User: How can an antibody grip a site where exposed hydrophobic side chains lie between an acidic stretch and a cluster of lysines and arginine? That is the problem posed by this SaV-like protein.

Target: MKNEIQIDHPEHYQSDGIEVIDIIDNFNLNFNLGNSIKYILRADKKGNRKQDLQKALWYLNHELLKYNG

Starting Fv: VH: QVQLVQSGAEVKKPGASVKVSCKASGYTFTDHMIHWVRQAPGQGLEWMGYISSRFDRVKYNEKFKGKATMTSDTSASTAYMELSSLRSDDTAVYYCARPAIFDFTFLYWGQGTTVTVSS VL: DIVMTQSPSTLSASVGDRVTITCKASQSRIKGLAWYQQKPGKAPKLLISDADELESGVPSRFSGSGSGTEFTLTISSLQPDDFATYFCQQYYSTPWTFGQGTKLEIK

The predicted pose of the binder on its target:
Amino acid sequence: MKNEIQIDHPEHYQSDGIEVIDIIDNFNLNFNLGNSIKYILRADKKGNRKQDLQKALWYLNHELLKYNG
Amino acid sequence: QVQLVQSGAEVKKPGASVKVSCKASGYTFTDHMIHWVRQAPGQGLEWMGYISSRFDRVKYNEKFKGKATMTSDTSASTAYMELSSLRSDDTAVYYCARPAIFDFTFLYWGQGTTVTVSS
Amino acid sequence: DIVMTQSPSTLSASVGDRVTITCKASQSRIKGLAWYQQKPGKAPKLLISDADELESGVPSRFSGSGSGTEFTLTISSLQPDDFATYFCQQYYSTPWTFGQGTKLEIK
């Protein structure tokens, strides 16, 4: 009885990259929001998912520091 | 392996135009935009703008609006930049460049195309 | 436009020296900064992104730091292959702009 090895590469299903600069320009984002999106998109591609999520969170928190409230 | 190969050097007279090509290989052309950067003799680098064939978007540095026209041919995996009404201060090396995946920085560069404008 | 000013314009140093190149931005709160190396007749080569993130394949003797208005590129022990011109680039807002360059000469 052969066990069928399921080969599931996320890059097969995500080969059409959207450039972060396209997102920034299309939605008029700033650098903090743009980098947050960058690290979210990197998280499943670079093999250091926790670190990239922490970087994304850092940029979101840094953006929030601009607001008094 | 990502490669950007540009057209050869051009010598032009003032008032002429020139069209520089940048042929991409090693990736799906529509997945990434192409930026253009110039370097005048003895000077630093200037970002000119980008073309995204996927979104039919061209964004120019305001300094080069009316001077530069960026187009692409998706079937040939080639980006173009045309410079019109050439003047002597358009003499420079013109690079095409592609950003790193999910980044804003230029990881891949063409070899440069020298455009010389002289009488 | 954000103006990027590099210092020094030319730097002479010996193999083995620690060298530091500074890039100063005309506006604060910038961290979107890259460093490039360019040798004569060649296209620029990306060294560092996000002020301090070393690109794959770049020797570990290169490092970057800074935020806000002042950024540094450091070579901890200069090698003969490091003779080049170095540019910083901001990508915080368009138009993206480069520093004027620092030429590193080996004594």

Expert: It has to cover the nonpolar surface while accommodating opposite charges on either side. All structures and binding effects here are computed, not measured. HC and LC mark the antibody's heavy and light chains, each numbered sequentially. Every round is compared with the parent, the best design so far.

User: What does HC F102Y do?

Expert: HC F102, in CDR-H3, rests against target V20, L41 and K45. Predicted affinity is about level, so the parent stays. Tyrosine keeps those contacts and adds target R42, suggesting that either ring fits.

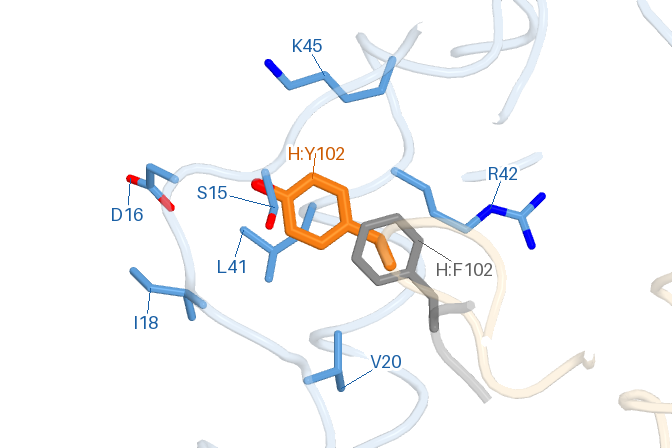
HC F102Y near target V20, L41, R42 and K45, with the old side chain gray, the new one orange and target residues blue. The close-ups each come from a single predicted structure, whose polar contacts are dashed; only those that persist from model to model count as bonds in the text.

User: And HC M33T?

Expert: HC M33, in CDR-H1, touches target E19, I21 and D22, and its backbone hydrogen-bonds to E19. The change is predicted to boost binding greatly and is carried forward. Threonine keeps the backbone bond and adds a side-chain bond to E19. A short hydroxyl-bearing residue probably suits this acidic edge better than a long nonpolar one.

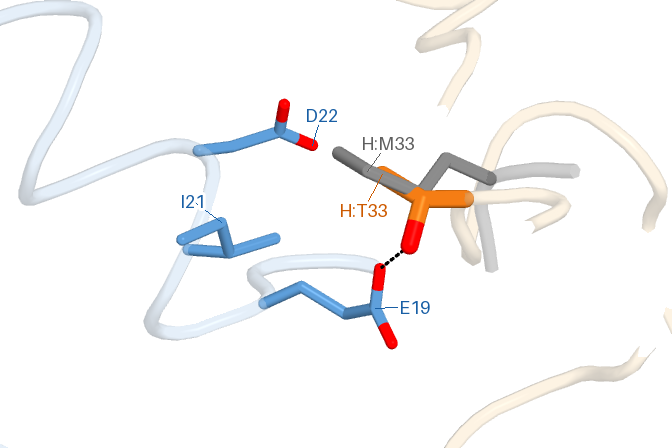
HC M33T beside target E19, I21 and D22.

User: What about LC K31I + D50L?

Expert: LC K31 grazes target Y59, while LC D50 hydrogen-bonds to target Y39 and forms salt bridges with R42 and K55. The pair ranks lower. Both new side chains lie against target Y39, but those polar bonds vanish, as does the bridge from LC E53 to target K55. Nonpolar contact seems a poor substitute here.

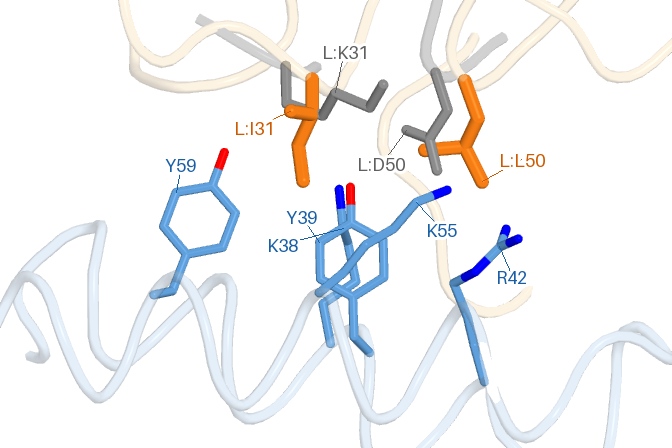
LC K31I + D50L among target K38, Y39, R42, K55 and Y59.

User: How does HC S52N fare?

Expert: HC S52, in CDR-H2, hydrogen-bonds to target D22. Predicted affinity decreases. Asparagine keeps the bond, but HC T33 loses contact with target I21, so the extra bulk may disturb its neighbours.

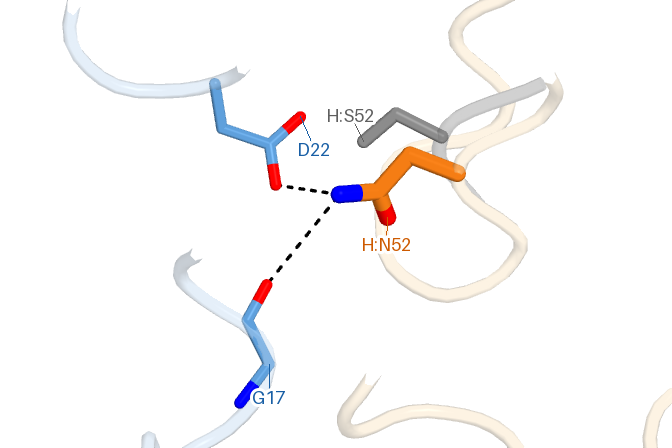
HC S52N with target G17 and D22.

User: And LC E55D + W96S?

Expert: LC E55 has no stable target contact, whereas LC W96, in CDR-L3, covers target I21 and F31. This round comes out behind in the prediction. Serine loses both contacts, LC D55 only brushes target H9, and the binding pose moves. Losing the large ring is a plausible cause, though neither change is tested alone.

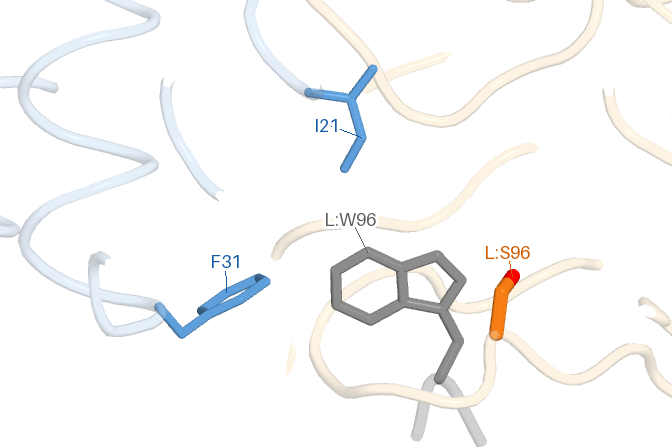
LC W96S with target I21 and F31.

User: What happens with HC T33S + LC R29I?

Expert: HC T33 bonds to target E19 and touches I21, while LC R29 lies against target W58 and H62. Predicted binding hardly moves, and the parent stays. Serine retains the E19 bonds without reaching I21. Isoleucine only skims target F31, but neighbouring LC I30 gains contact with F31 and H62, so gains and losses may cancel.

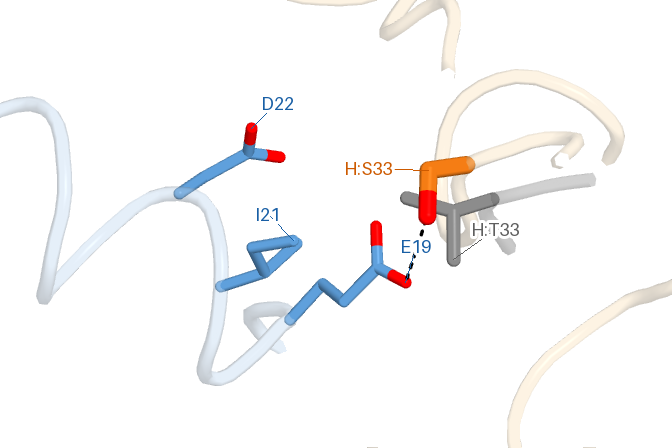
HC T33S beside target E19, I21 and D22.

User: And LC G32A?

Expert: LC G32, in CDR-L1, just reaches target Y59. The variant ranks alongside the parent and is not kept. Alanine's contact is equally faint, so its methyl apparently adds little.

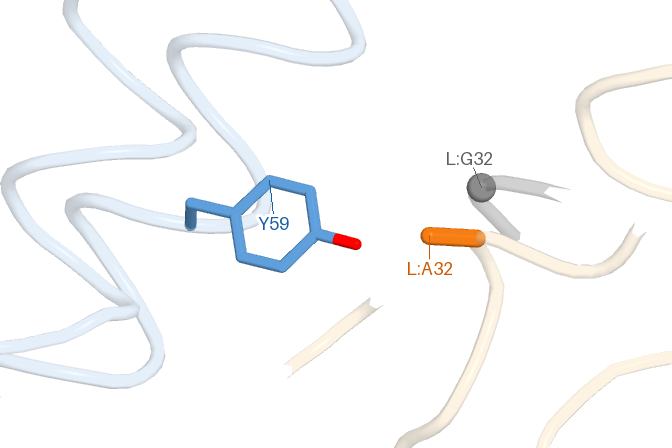
LC G32A near target Y59.

User: What about HC I101E?

Expert: HC I101, in CDR-H3, leans on target Y13. Expected affinity is similar, so isoleucine stays. Glutamate gives up Y13 and only brushes target K46, suggesting that the original contact contributes little.

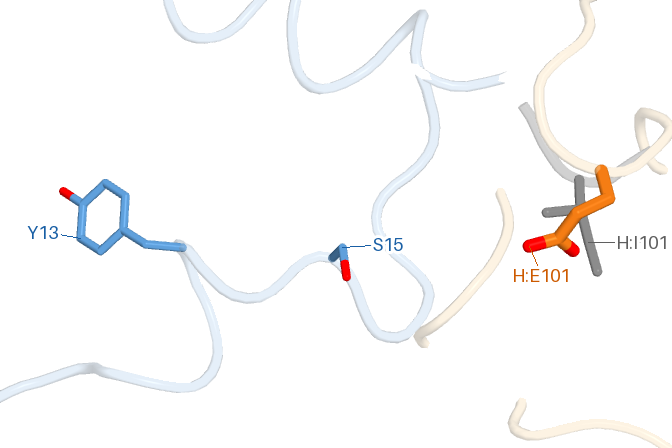
HC I101E with target Y13 and S15.

User: What does HC R57N do?

Expert: HC R57, in CDR-H2, lies along target D25 and N26, hydrogen-bonding to the latter. The change is expected to reduce affinity. Asparagine makes only glancing contact with target D22 and N26. It probably lacks the reach and positive charge that suit this acidic helix.

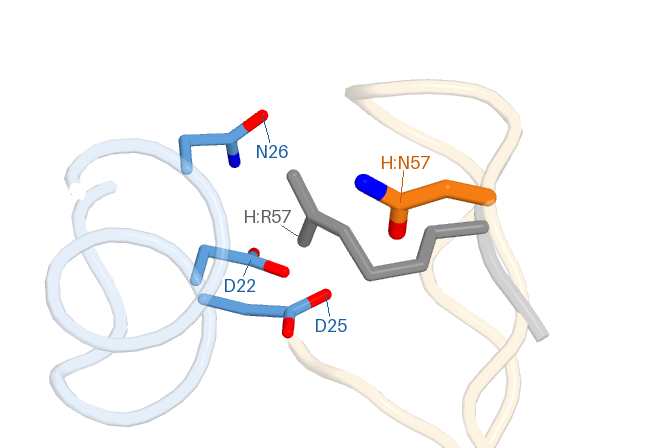
HC R57N near target D22, D25 and N26.

User: And HC T33N + S52E?

Expert: HC T33 and S52 hydrogen-bond to target E19 and D22, respectively. The pair ranks far lower. The modelled complex is too uncertain for its contacts to be read. Glutamate beside target D22 could be repelled, but the two changes cannot be separated.

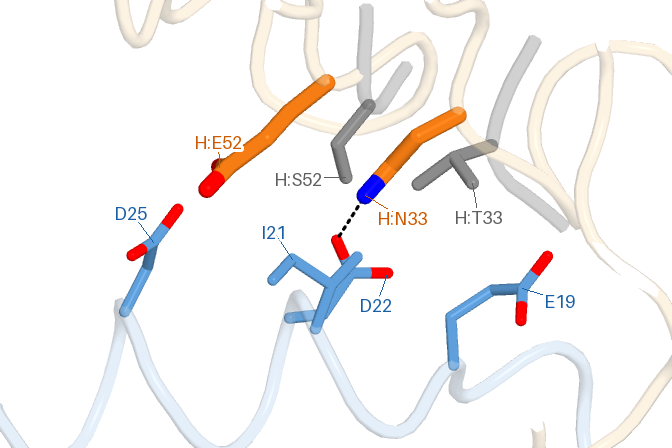
HC T33N + S52E with target E19, I21, D22 and D25.

User: How does HC P99L fare?

Expert: HC P99, at the base of CDR-H3, grazes target E19. Predicted affinity increases, and this becomes the parent. Leucine lightly touches target E19 and I21, too little to explain the gain. Replacing the rigid proline may let the loop settle differently.

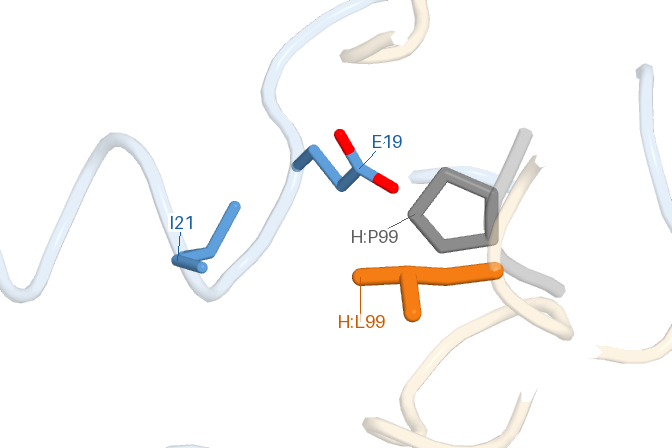
HC P99L beside target E19 and I21.

User: What about HC I101D?

Expert: In this parent, HC I101 contacts target Q14. The prediction is essentially a tie, and the parent stays. Aspartate only skims target Y13 and Q14. Elsewhere, HC H32 gains a hydrogen bond to target E19 while HC D103 loses its bridge to target R42, perhaps an even trade.

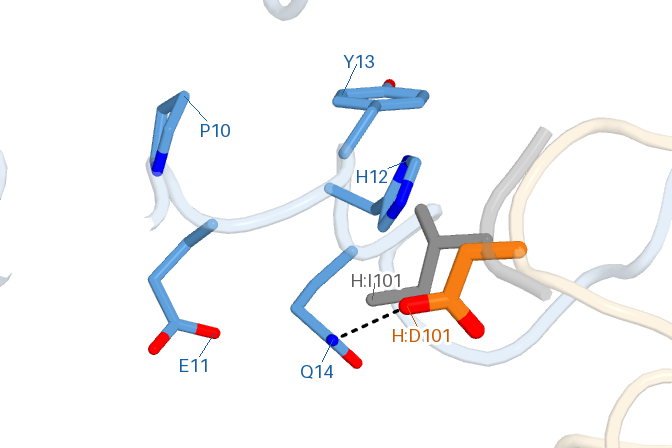
HC I101D near target H12, Y13 and Q14.

User: And HC Y108W?

Expert: HC Y108, at the end of CDR-H3, makes no lasting target contact. Predicted binding holds steady, and tyrosine stays. Tryptophan does not engage the target either, which probably explains the indifference.

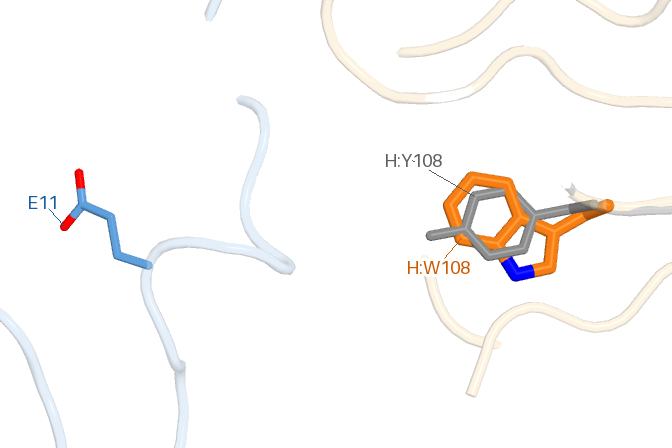
HC Y108W with target E11.

User: What happens with HC S52T?

Expert: HC S52 still hydrogen-bonds to target D22. The change is predicted to diminish binding. Threonine preserves the bond, so the contacts offer no clear cause. Taken with asparagine, the result suggests little room for anything larger than serine.

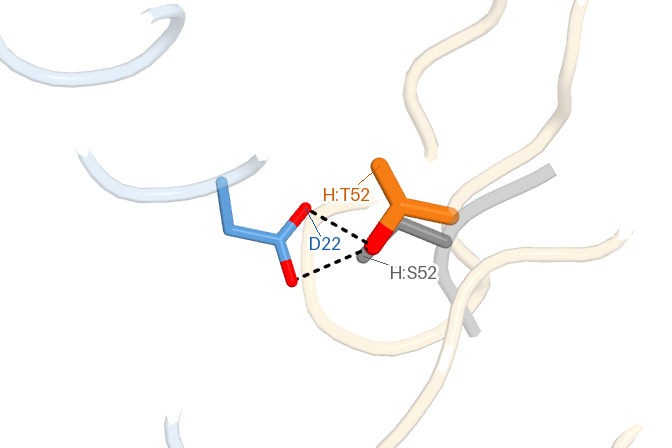
HC S52T beside target D22.

User: And HC I101V?

Expert: HC I101 sits against target Q14. Valine ranks about equally and is not adopted. It leaves Q14 and just reaches target K46, again implying that this side chain matters little.

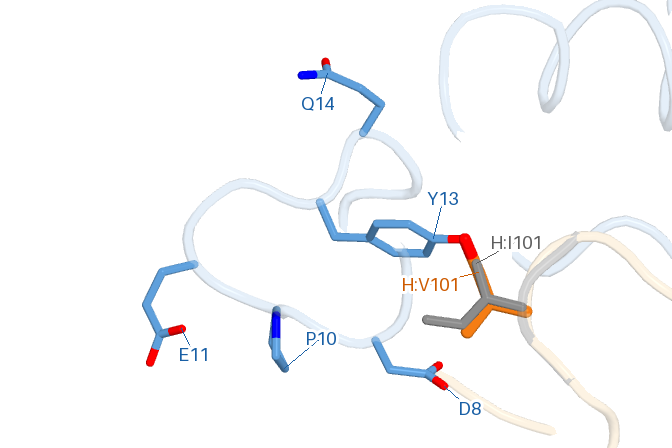
HC I101V near target E11, Y13 and Q14.

User: What about combining HC T33S + I101E?

Expert: HC T33 engages target E19 and I21, and HC I101 meets target Q14. Predicted affinity is about unchanged, so the parent stands. Glutamate finds no steady partner, and serine loses I21 but keeps the E19 bonds. The hydroxyl at HC 33 appears to matter more than the methyl.

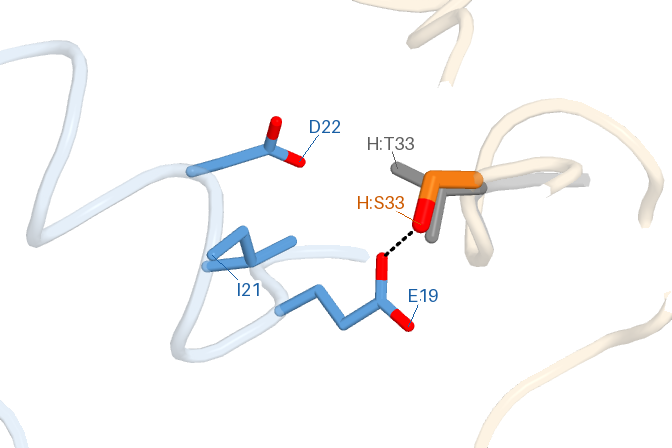
HC T33S with target E19, I21 and D22.

User: How does HC D103G + LC R29I fare?

Expert: HC D103 forms salt bridges with target K38 and R42, and LC R29 touches target H62. The pair comes out ahead in the prediction, and both changes are kept. The new residues only brush the target, glycine at K38 and isoleucine at F31. Elsewhere, HC H32 gains a hydrogen bond to target E19, and HC F55 meets target I18.

Exposed salt bridges can be worth little because water competes for the charges, and glycine may relax the loop. Still, neither change is tested alone, so neither can take the credit.

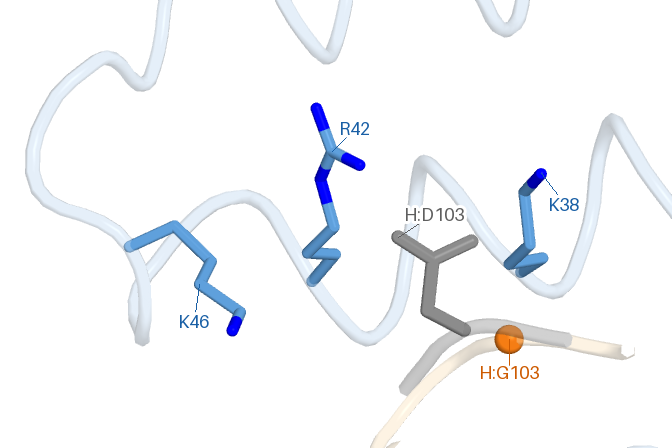
HC D103G near target K38, R42 and K46.

User: And LC I29Y?

Expert: LC I29, in CDR-L1, lightly touches target F31. Predicted affinity decreases, so isoleucine stays. Tyrosine makes no stable contact, and LC I30 loses its hold on F31, perhaps because the larger ring displaces the loop.

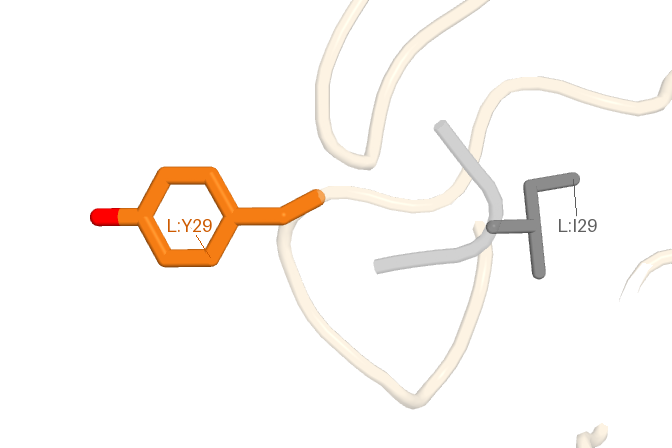
LC I29Y, with the old binder laid onto the new pose and no target residue close enough to draw.

User: Which design ranks highest overall?

Expert: The one carrying HC M33T + P99L + D103G and LC R29I. It ranks far above the start, and its interface is predicted with confidence.

Its sequence: VH: QVQLVQSGAEVKKPGASVKVSCKASGYTFTDHTIHWVRQAPGQGLEWMGYISSRFDRVKYNEKFKGKATMTSDTSASTAYMELSSLRSDDTAVYYCARLAIFGFTFLYWGQGTTVTVSS VL: DIVMTQSPSTLSASVGDRVTITCKASQSIIKGLAWYQQKPGKAPKLLISDADELESGVPSRFSGSGSGTEFTLTISSLQPDDFATYFCQQYYSTPWTFGQGTKLEIK

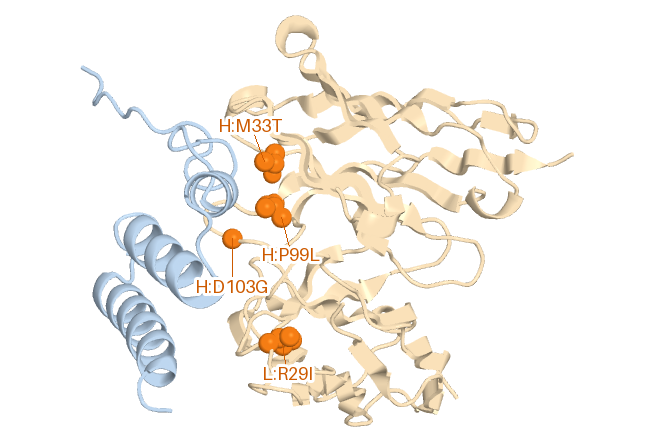
The whole final complex, with the target pale blue, the binder pale orange and side chains that differ from the start as orange spheres.

User: What does this target want from a binder?

Expert: Along the acidic stretch, the predictions favor small hydroxyl side chains: threonine or serine at HC 33 for target E19, and serine at HC 52 for target D22. Long basic residues complement them, with HC R57 reaching target D22 and N26, and HC K59 pairing with target D25.

Aromatic rings cover the nonpolar surface in the model. HC F104, HC Y50 and LC W96 surround target I21, LC Y91 and Y92 meet target F31, and phenylalanine or tyrosine at HC 102 lies against target L41. Of these positions, only HC 102 and LC 96 are varied.

At the basic cluster, the favored design keeps LC D50 and E53 opposite target K38, R42 and K55, yet does without an acid at HC 103. The predictions also favor leucine at HC 99, and glycine at HC 103 together with isoleucine at LC 29, while HC 101 is tolerant. They argue against enlarging HC 52, shortening HC R57, or placing methionine at HC 33 or tyrosine at LC 29. On the weaker evidence of paired changes, they also discourage removing the LC W96 ring or the LC D50 charge.